Researcher: An arginine sits right beside a tryptophan on one helix of the target, the HTH arsR-type domain-containing protein from unclassified Deltaproteobacteria. Set against it is an 88-residue minibinder.

The target sequence: MSDEICAPNEEKLSHDVAASTVFAAATLFRALADPGRLETLLLLRQREVCVGDLAVALDEKVSTVSQRLRWLRSDGLVDRQRRGKHVYYRFADAHVEALMEIALEHVSEERGHNDVAAQEAYDA

The starting binder: MRHWSRRQRRRARAALLAAVDAVLARGGDPEGFRRAVRLARRAPPEIARFLERAYRRWRRGEMSDDEEEALVDRILDIVDELDRLDRQ

Co-folded model of the target and the binder:
Amino acid sequence: MSDEICAPNEEKLSHDVAASTVFAAATLFRALADPGRLETLLLLRQREVCVGDLAVALDEKVSTVSQRLRWLRSDGLVDRQRRGKHVYYRFADAHVEALMEIALEHVSEERGHNDVAAQEAYDA
Amino acid sequence: MRHWSRRQRRRARAALLAAVDAVLARGGDPEGFRRAVRLARRAPPEIARFLERAYRRWRRGEMSDDEEEALVDRILDIVDELDRLDRQ
Repeated sequence: MSDEICAPNEEKLSHDVAASTVFAAATLFRALADPGRLETLLLLRQREVCVGDLAVALDEKVSTVSQRLRWLRSDGLVDRQRRGKHVYYRFADAHVEALMEIALEHVSEERGHNDVAAQEAYDA
Repeated sequence: MRHWSRRQRRRARAALLAAVDAVLARGGDPEGFRRAVRLARRAPPEIARFLERAYRRWRRGEMSDDEEEALVDRILDIVDELDRLDRQ
């Protein structure tokens, strides 16, 4: 009568995702799991930006930001375009931008929700 | 670059990044690039020759915008390789 499985007569658990897809998704999340990379990407939300302006905004050497942009480009997160005499950086595609925006929105909602819940518990 | 010591690789890296900073500075930074060439004198001779040739062409206005971009890309390719070798 006692069983080691909570629902022995139900369909077994599985996911329908190829291992290569799981690995690629994990790699993408790992590439985003760096505050410096996130801060650089946040500056690209409004417009494409040249490396010099990024370096000023981040208070970093141009060479440091250039190296980060190479890594971001190699990871498929940004593209660059020449416009006249300058090279500008932007998000590689709308999915990367949307992913970052969703993550930021989530932590902002979670913080607001947690603040309300904490105040309610305190008052109770 | 595999045959270089870790110290030689660090010296090369410092000179190469200083050159990038100089090329990409607003309006260019000839004094900064000259400092990079001086730093390169303590780096392996291949790096010293490379930066000295690049400095002369760049200083004389003999580089197009495309050639400047290619120079920066080549420098950063070398730096990436140096960083990879130092992680091993």

How do they meet?

Modeller: Every structure and binding change here is a computed prediction, not an observation. Your arginine is the target's Arg70. Its helix also carries Val62, Ser63, Ser66, Gln67 and Trp71, and a nearby strand adds Arg80 and Arg82. The binder's first helix lies against Val62 and Ser63, while its fourth presents acidic side chains to the arginines. Each round is compared with the baseline, the best design so far.

Researcher: What does E69N, in the binder's fourth helix, do to the interaction?

Modeller: It is predicted to loosen it. Glu69 forms salt bridges with the target's Arg80 and Arg82, whereas the asparagine variant has no reliable placement. A shorter, neutral amide probably cannot replace a charge shared between two arginines. Glu69 stays.

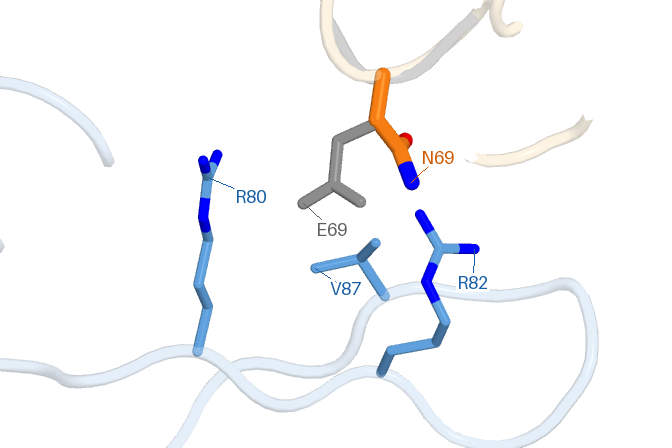
E69N laid onto the earlier pose near Arg80, Arg82 and Val87, with the old side chain gray, the new one orange and target residues blue. Only one of the repeated predictions is pictured each time, with dashes for its possible hydrogen bonds; some don't hold up in repeat predictions, and the text doesn't count them.

Researcher: Could D65N, one turn earlier, give a tighter hold?

Modeller: Yes, a much tighter predicted hold. Asp65 rests against the target's Arg82 without a salt bridge, and Asn65 only brushes Arg82, Gly84 and Lys85. Those light contacts don't explain so large a gain, though a neutral amide may ease repulsion among the binder's neighbouring acids. D65N enters the baseline.

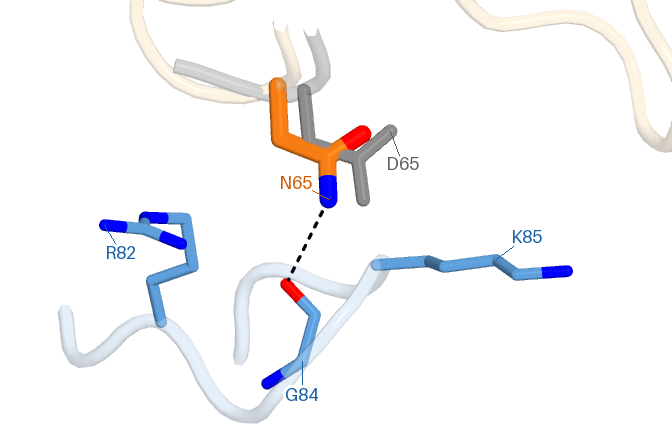
D65N beside the target's Arg82, Gly84 and Lys85.

Researcher: What would you expect from D21R, in the first helix?

Modeller: Expect far weaker binding. Asp21 hydrogen bonds to the backbone of the target's Val62 and Ser63, and to the Ser63 side chain. With arginine the binder sits differently, and Arg21 lies against the target's Trp71 and Ser74 and pairs with Asp75. Arginine cannot accept hydrogen bonds as a carboxylate does, so the original anchor is presumably lost.

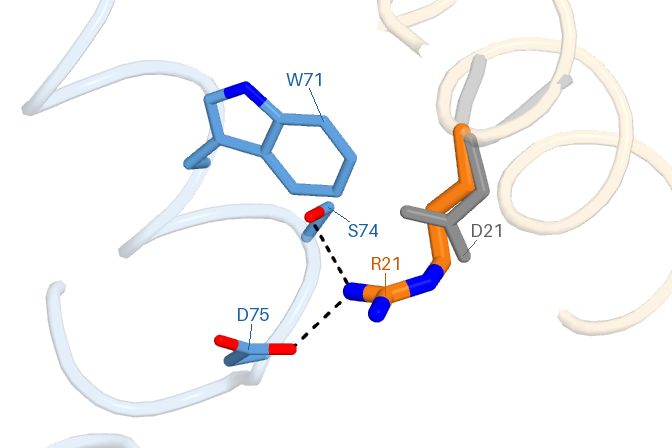
D21R with the target's Trp71, Ser74 and Asp75, the old binder laid onto the new pose.

Researcher: What's the likely effect of L17N, on the same helix?

Modeller: Likely a large loss in binding. Leu17 lies against the target's Ser63 and Gln67, and with asparagine no dependable complex emerges. Although those partners are polar, they seem to favor a broad nonpolar surface over a small amide.

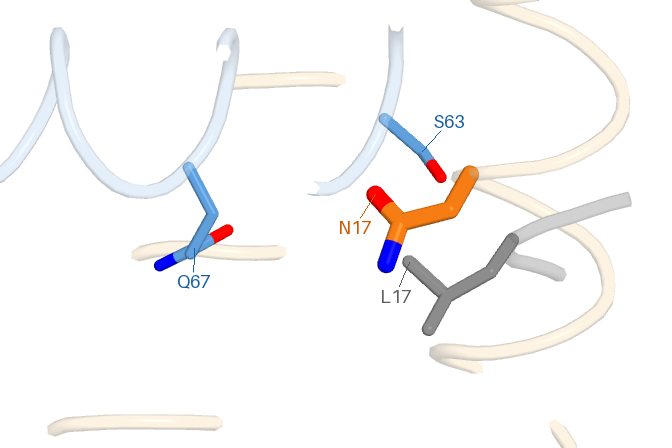
L17N near the target's Ser63 and Gln67.

Researcher: Is L24I a gain or a loss, in your view?

Modeller: Seemingly a large loss, as modelled. The binder's Leu24 meets the target's Val62 in a nonpolar contact, and the isoleucine variant's position is uncertain. Isoleucine is the same size but branches closer to the backbone, so shape probably matters here. Leu24 stays.

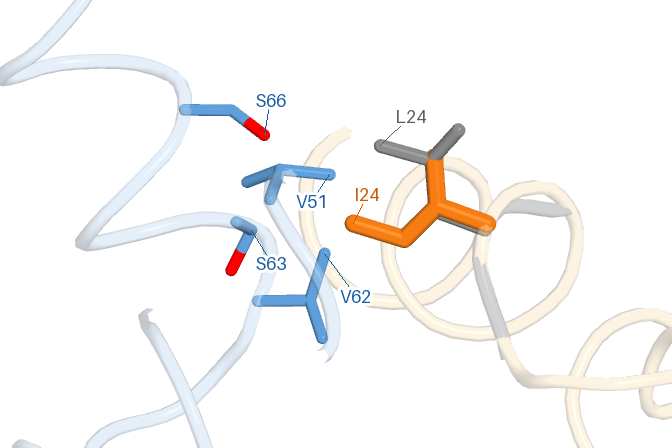
L24I laid onto the earlier pose, with the target's Val51, Val62, Ser63 and Ser66.

Researcher: Say what L76M, in the fourth helix, does to the interaction.

Modeller: It loosens it greatly in the prediction. Leu76 sits against the target's Ser66 and Arg70, while methionine yields no trustworthy arrangement. Its slender, flexible chain may offer a less well-defined surface for that helix to rest on.

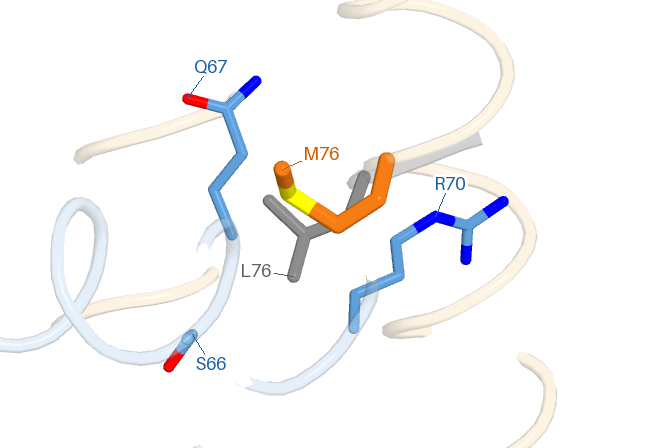
L76M near the target's Ser66, Gln67 and Arg70.

Researcher: Could L76W tighten the hold?

Modeller: Yes, the computed hold is far tighter. Where leucine meets the target's Ser66 and Arg70, Trp76 also covers Ser63 and Gln67 and hydrogen bonds to Ser66. A broad, rigid ring with a hydrogen bond donor plausibly suits this stretch of small serines and longer polar side chains. Elsewhere, the binder's Leu24 gains contact with the target's Val51, and its Asp73 loses a salt bridge to Arg70. The baseline now carries D65N and L76W.

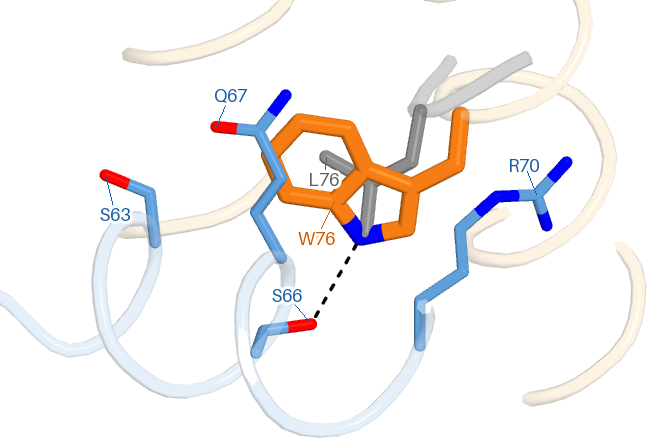
L76W with the target's Ser63, Ser66, Gln67 and Arg70.

Researcher: What would you expect if D73Y were applied, a turn before that tryptophan?

Modeller: Expect much weaker binding. The binder's Asp73 makes a salt bridge with the target's Arg80, and the tyrosine variant cannot be placed with confidence. Losing the charge, adding a bulky ring, or both could be responsible.

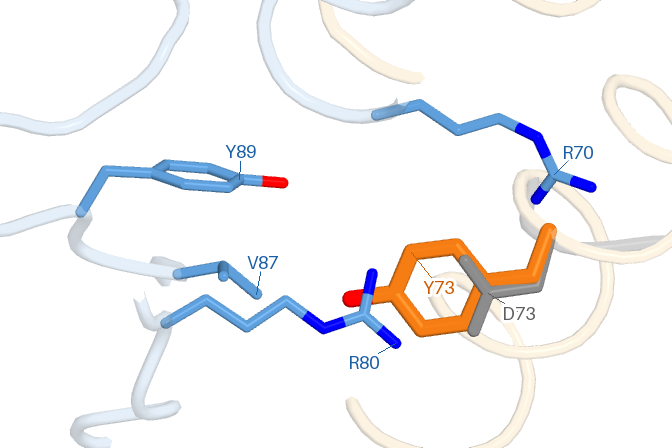
D73Y laid onto the earlier pose, with the target's Arg70, Arg80, Val87 and Tyr89.

Researcher: And the likely effect of D73S?

Modeller: Likely a large loss in binding. Ser73 gives up the bridge to Arg80 and only grazes the target's Arg70. The binder also loses Leu24's contact with Val51 and a hydrogen bond from Asn65 to the Gly84 backbone. Since small and large neutral residues both fare badly, the negative charge is probably what counts. Asp73 stays.

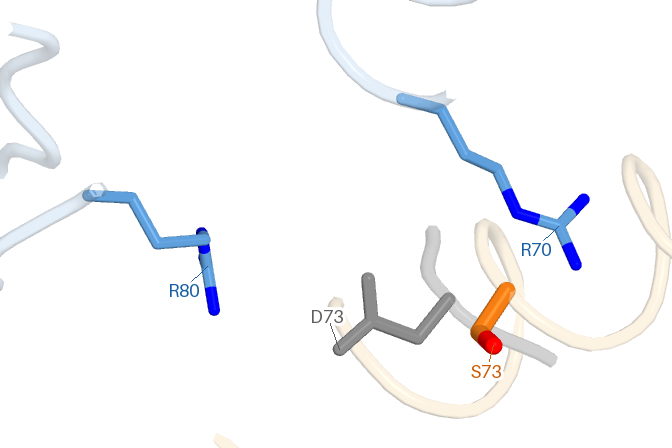
D73S near the target's Arg70 and Arg80.

Researcher: Would you call E69K a gain or a loss?

Modeller: A heavy predicted loss. In this baseline Glu69 lies along the target's Arg80 and forms a salt bridge with it. Lysine leaves the binder without a credible pose, presumably because attraction turns into repulsion. That fits the milder penalty for neutral asparagine, although the baseline differs.

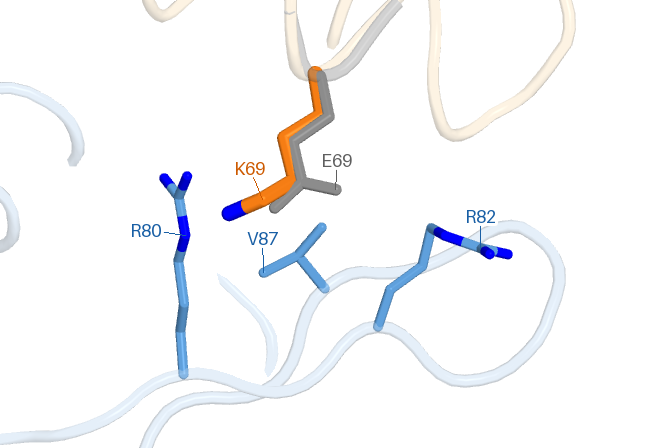
E69K laid onto the earlier pose, with the target's Arg80, Arg82 and Val87.

Researcher: What does R13N, in the first helix, do to the interaction?

Modeller: It is computed to loosen it sharply. The binder's Arg13 makes only glancing contact with the target's Gln67, and Asn13 makes no consistent contact. That small difference doesn't account for the outcome. Asparagine's poorer fit in helices might contribute. Arg13 stays.

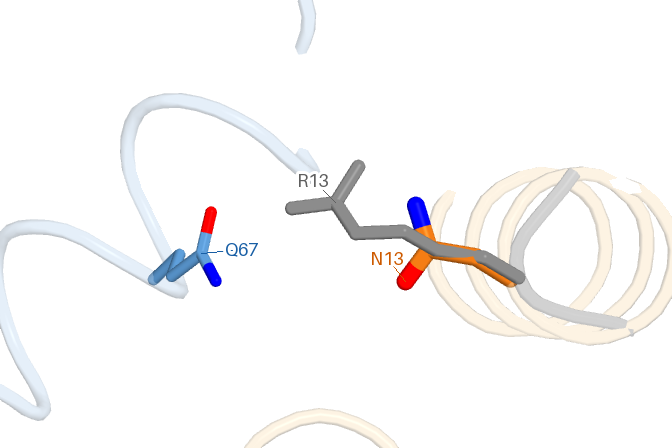
R13N near the target's Gln67.

Researcher: Could V20Q give the binder a tighter hold?

Modeller: No, the predicted hold is far looser. The binder's Val20 sits against the target's Ser63, and glutamine gives no convincing complex. A longer, polar side chain may not fit where the two helices come close.

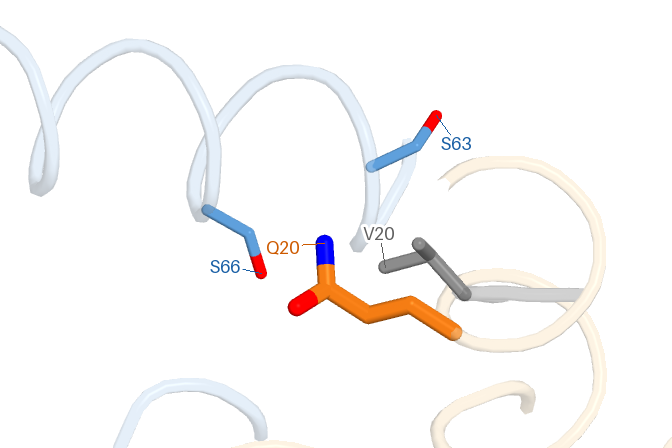
V20Q near the target's Ser63 and Ser66.

Researcher: What would you expect from E69D?

Modeller: Expect roughly unchanged binding. Glu69 pairs with the target's Arg80, while the shorter Asp69 pairs with Arg82, and the binder's Asp66 loses its own bridge to Arg82. Taken with asparagine and lysine, this suggests that charge matters more than length here. With no gain, the baseline keeps Glu69.

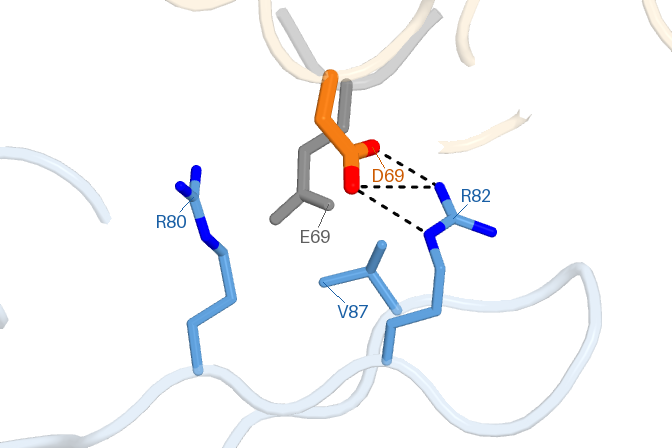
E69D with the target's Arg80, Arg82 and Val87.

Researcher: What's the likely effect of V20I?

Modeller: Likely a loss in binding, though smaller than with glutamine. Ile20 meets the target's Ser63 just as valine does, and the binder's Arg26 gains contact with the target's Gly52. The contacts don't explain the drop, but both replacements are larger than valine, so space may be limited. Val20 stays.

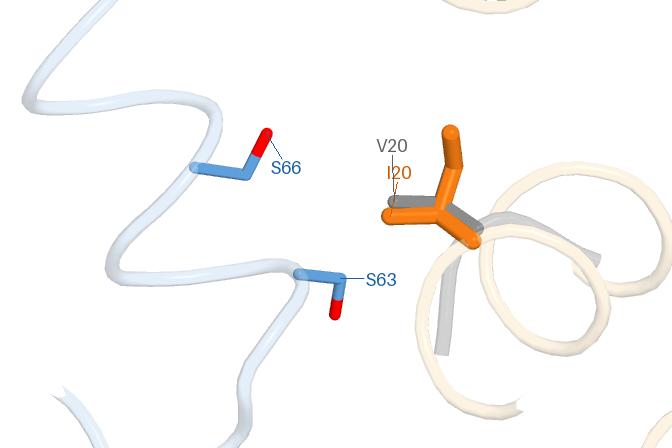
V20I near the target's Ser63 and Ser66.

Researcher: In your view, is W76D a gain or a loss?

Modeller: A large loss, by the prediction. Trp76 spans the target's Ser63, Ser66, Gln67 and Arg70 and hydrogen bonds to Ser66. With aspartate the docking becomes unreliable. An acid might look suitable beside Arg70, but it apparently cannot make up for the ring's coverage.

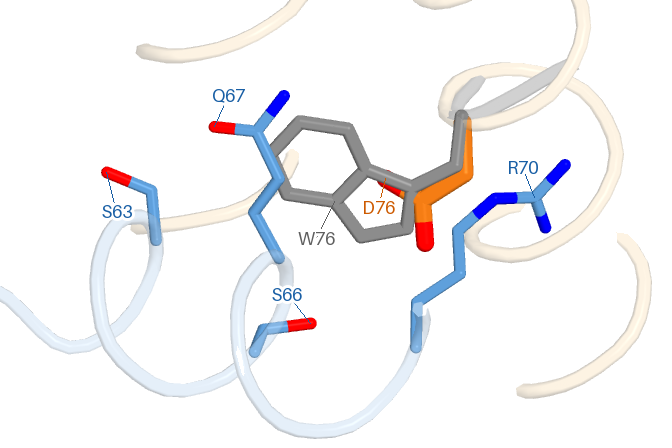
W76D laid onto the earlier pose, with the target's Ser63, Ser66, Gln67 and Arg70.

Researcher: Say what D77E, at the next binder position, does to the interaction.

Modeller: It loosens the modelled interaction. Asp77 forms a salt bridge with the target's Arg70, which Glu77 merely skims. The charge is unchanged, so the extra methylene probably moves the carboxylate out of position. Asp77 stays.

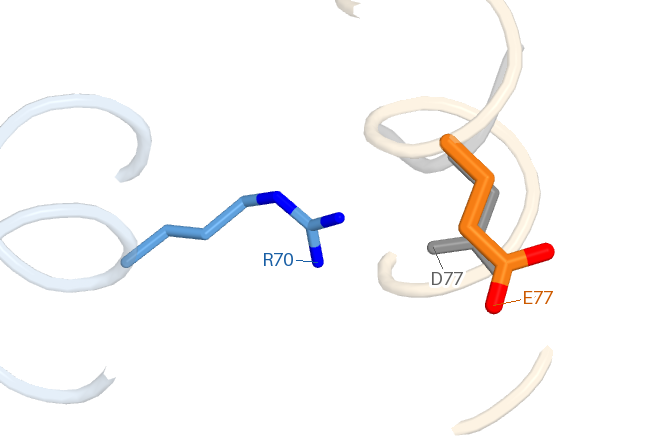
D77E beside the target's Arg70.

Researcher: Could L17F, back in the first helix, tighten the hold?

Modeller: Yes, a tighter hold is predicted. In this baseline Leu17 has only faint contact with the target's Ser63, while Phe17 settles against Gln67. The backbone of the binder's Asp73 also gains a hydrogen bond to Arg70. Together with the asparagine result, this suggests that a large nonpolar face suits the position. L17F joins the baseline.

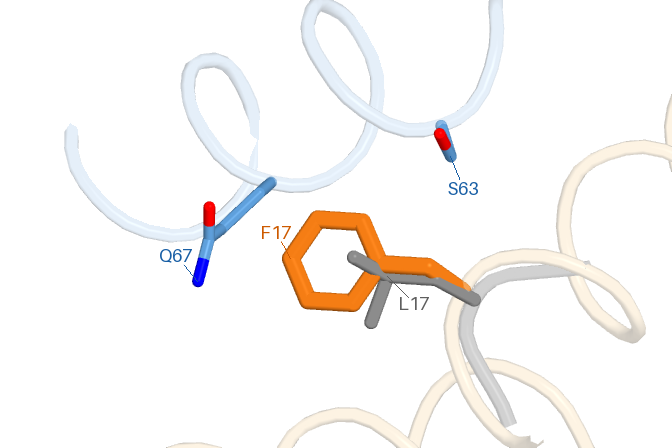
L17F with the target's Ser63 and Gln67.

Researcher: What would you expect from D77E with Phe17 in place?

Modeller: Expect about the same binding. Glu77 again trades the salt bridge with the target's Arg70 for a light touch, and Asp73 loses its backbone hydrogen bond to that arginine. The contacts don't show why this costs little here, but glutamate helps in neither setting. Asp77 stays.

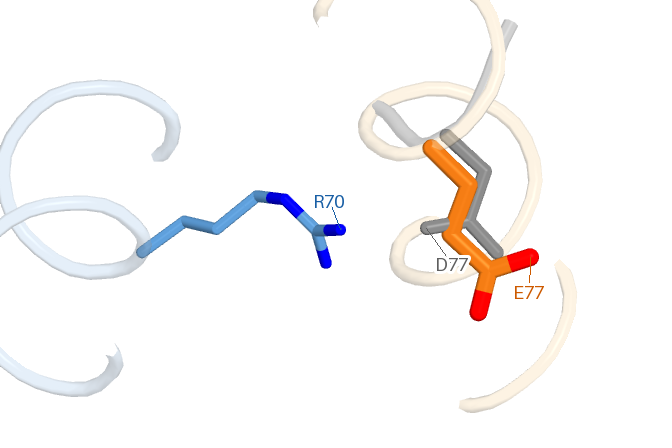
D77E in the Phe17 binder, beside the target's Arg70.

Researcher: Which design comes out best overall?

Modeller: The one carrying L17F, D65N and L76W. Its predicted binding is far better than the starting design's, and its interface is modelled with confidence.

Its sequence: MRHWSRRQRRRARAALFAAVDAVLARGGDPEGFRRAVRLARRAPPEIARFLERAYRRWRRGEMSNDEEEALVDRIWDIVDELDRLDRQ

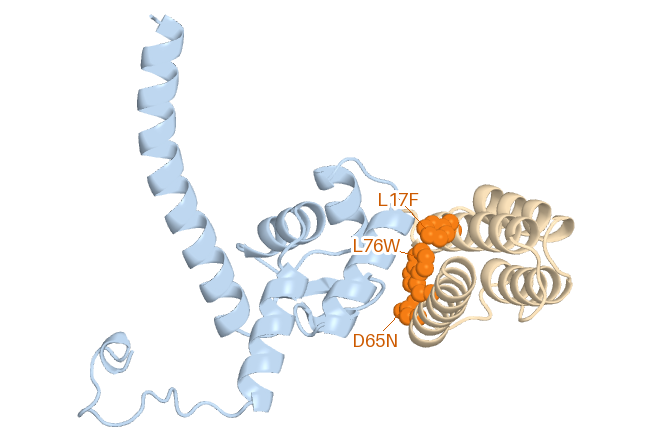
The final complex, with the target pale blue, the binder pale orange and the side chains that differ from the start as orange spheres.

Researcher: So what does this target want from a binder?

Modeller: The predictions favor acids facing its arginines. The binder's Glu69 bridges Arg80 and Arg82, with aspartate a workable substitute, while Asp73 pairs with Arg80 and Asp77 with Arg70. Asp66 also pairs with Arg82, Asp80 with Arg70, and the binder's Arg26 with the target's Asp53, though no round varies those three. Position 65 does better with neutral asparagine, which hydrogen bonds to Arg82 through its own backbone and also bonds to the backbone of Gly84.

Along the target's helix, the predictions favor aromatic rings and closely fitted nonpolar side chains: Trp76 across Ser63, Ser66, Gln67 and Arg70, Phe17 on Gln67, compact Val20 on Ser63 and Leu24 on Val62. Asp21 supplies hydrogen bonds to Ser63, and Arg13 is worth keeping, for reasons that remain unclear.

They disfavor removing the negative charge at 69 or 73, reversing it at 21 or 69, putting small polar residues at 17 or 76, and enlarging Val20. Even mild swaps, such as isoleucine at 24 or methionine at 76, are predicted to weaken binding sharply.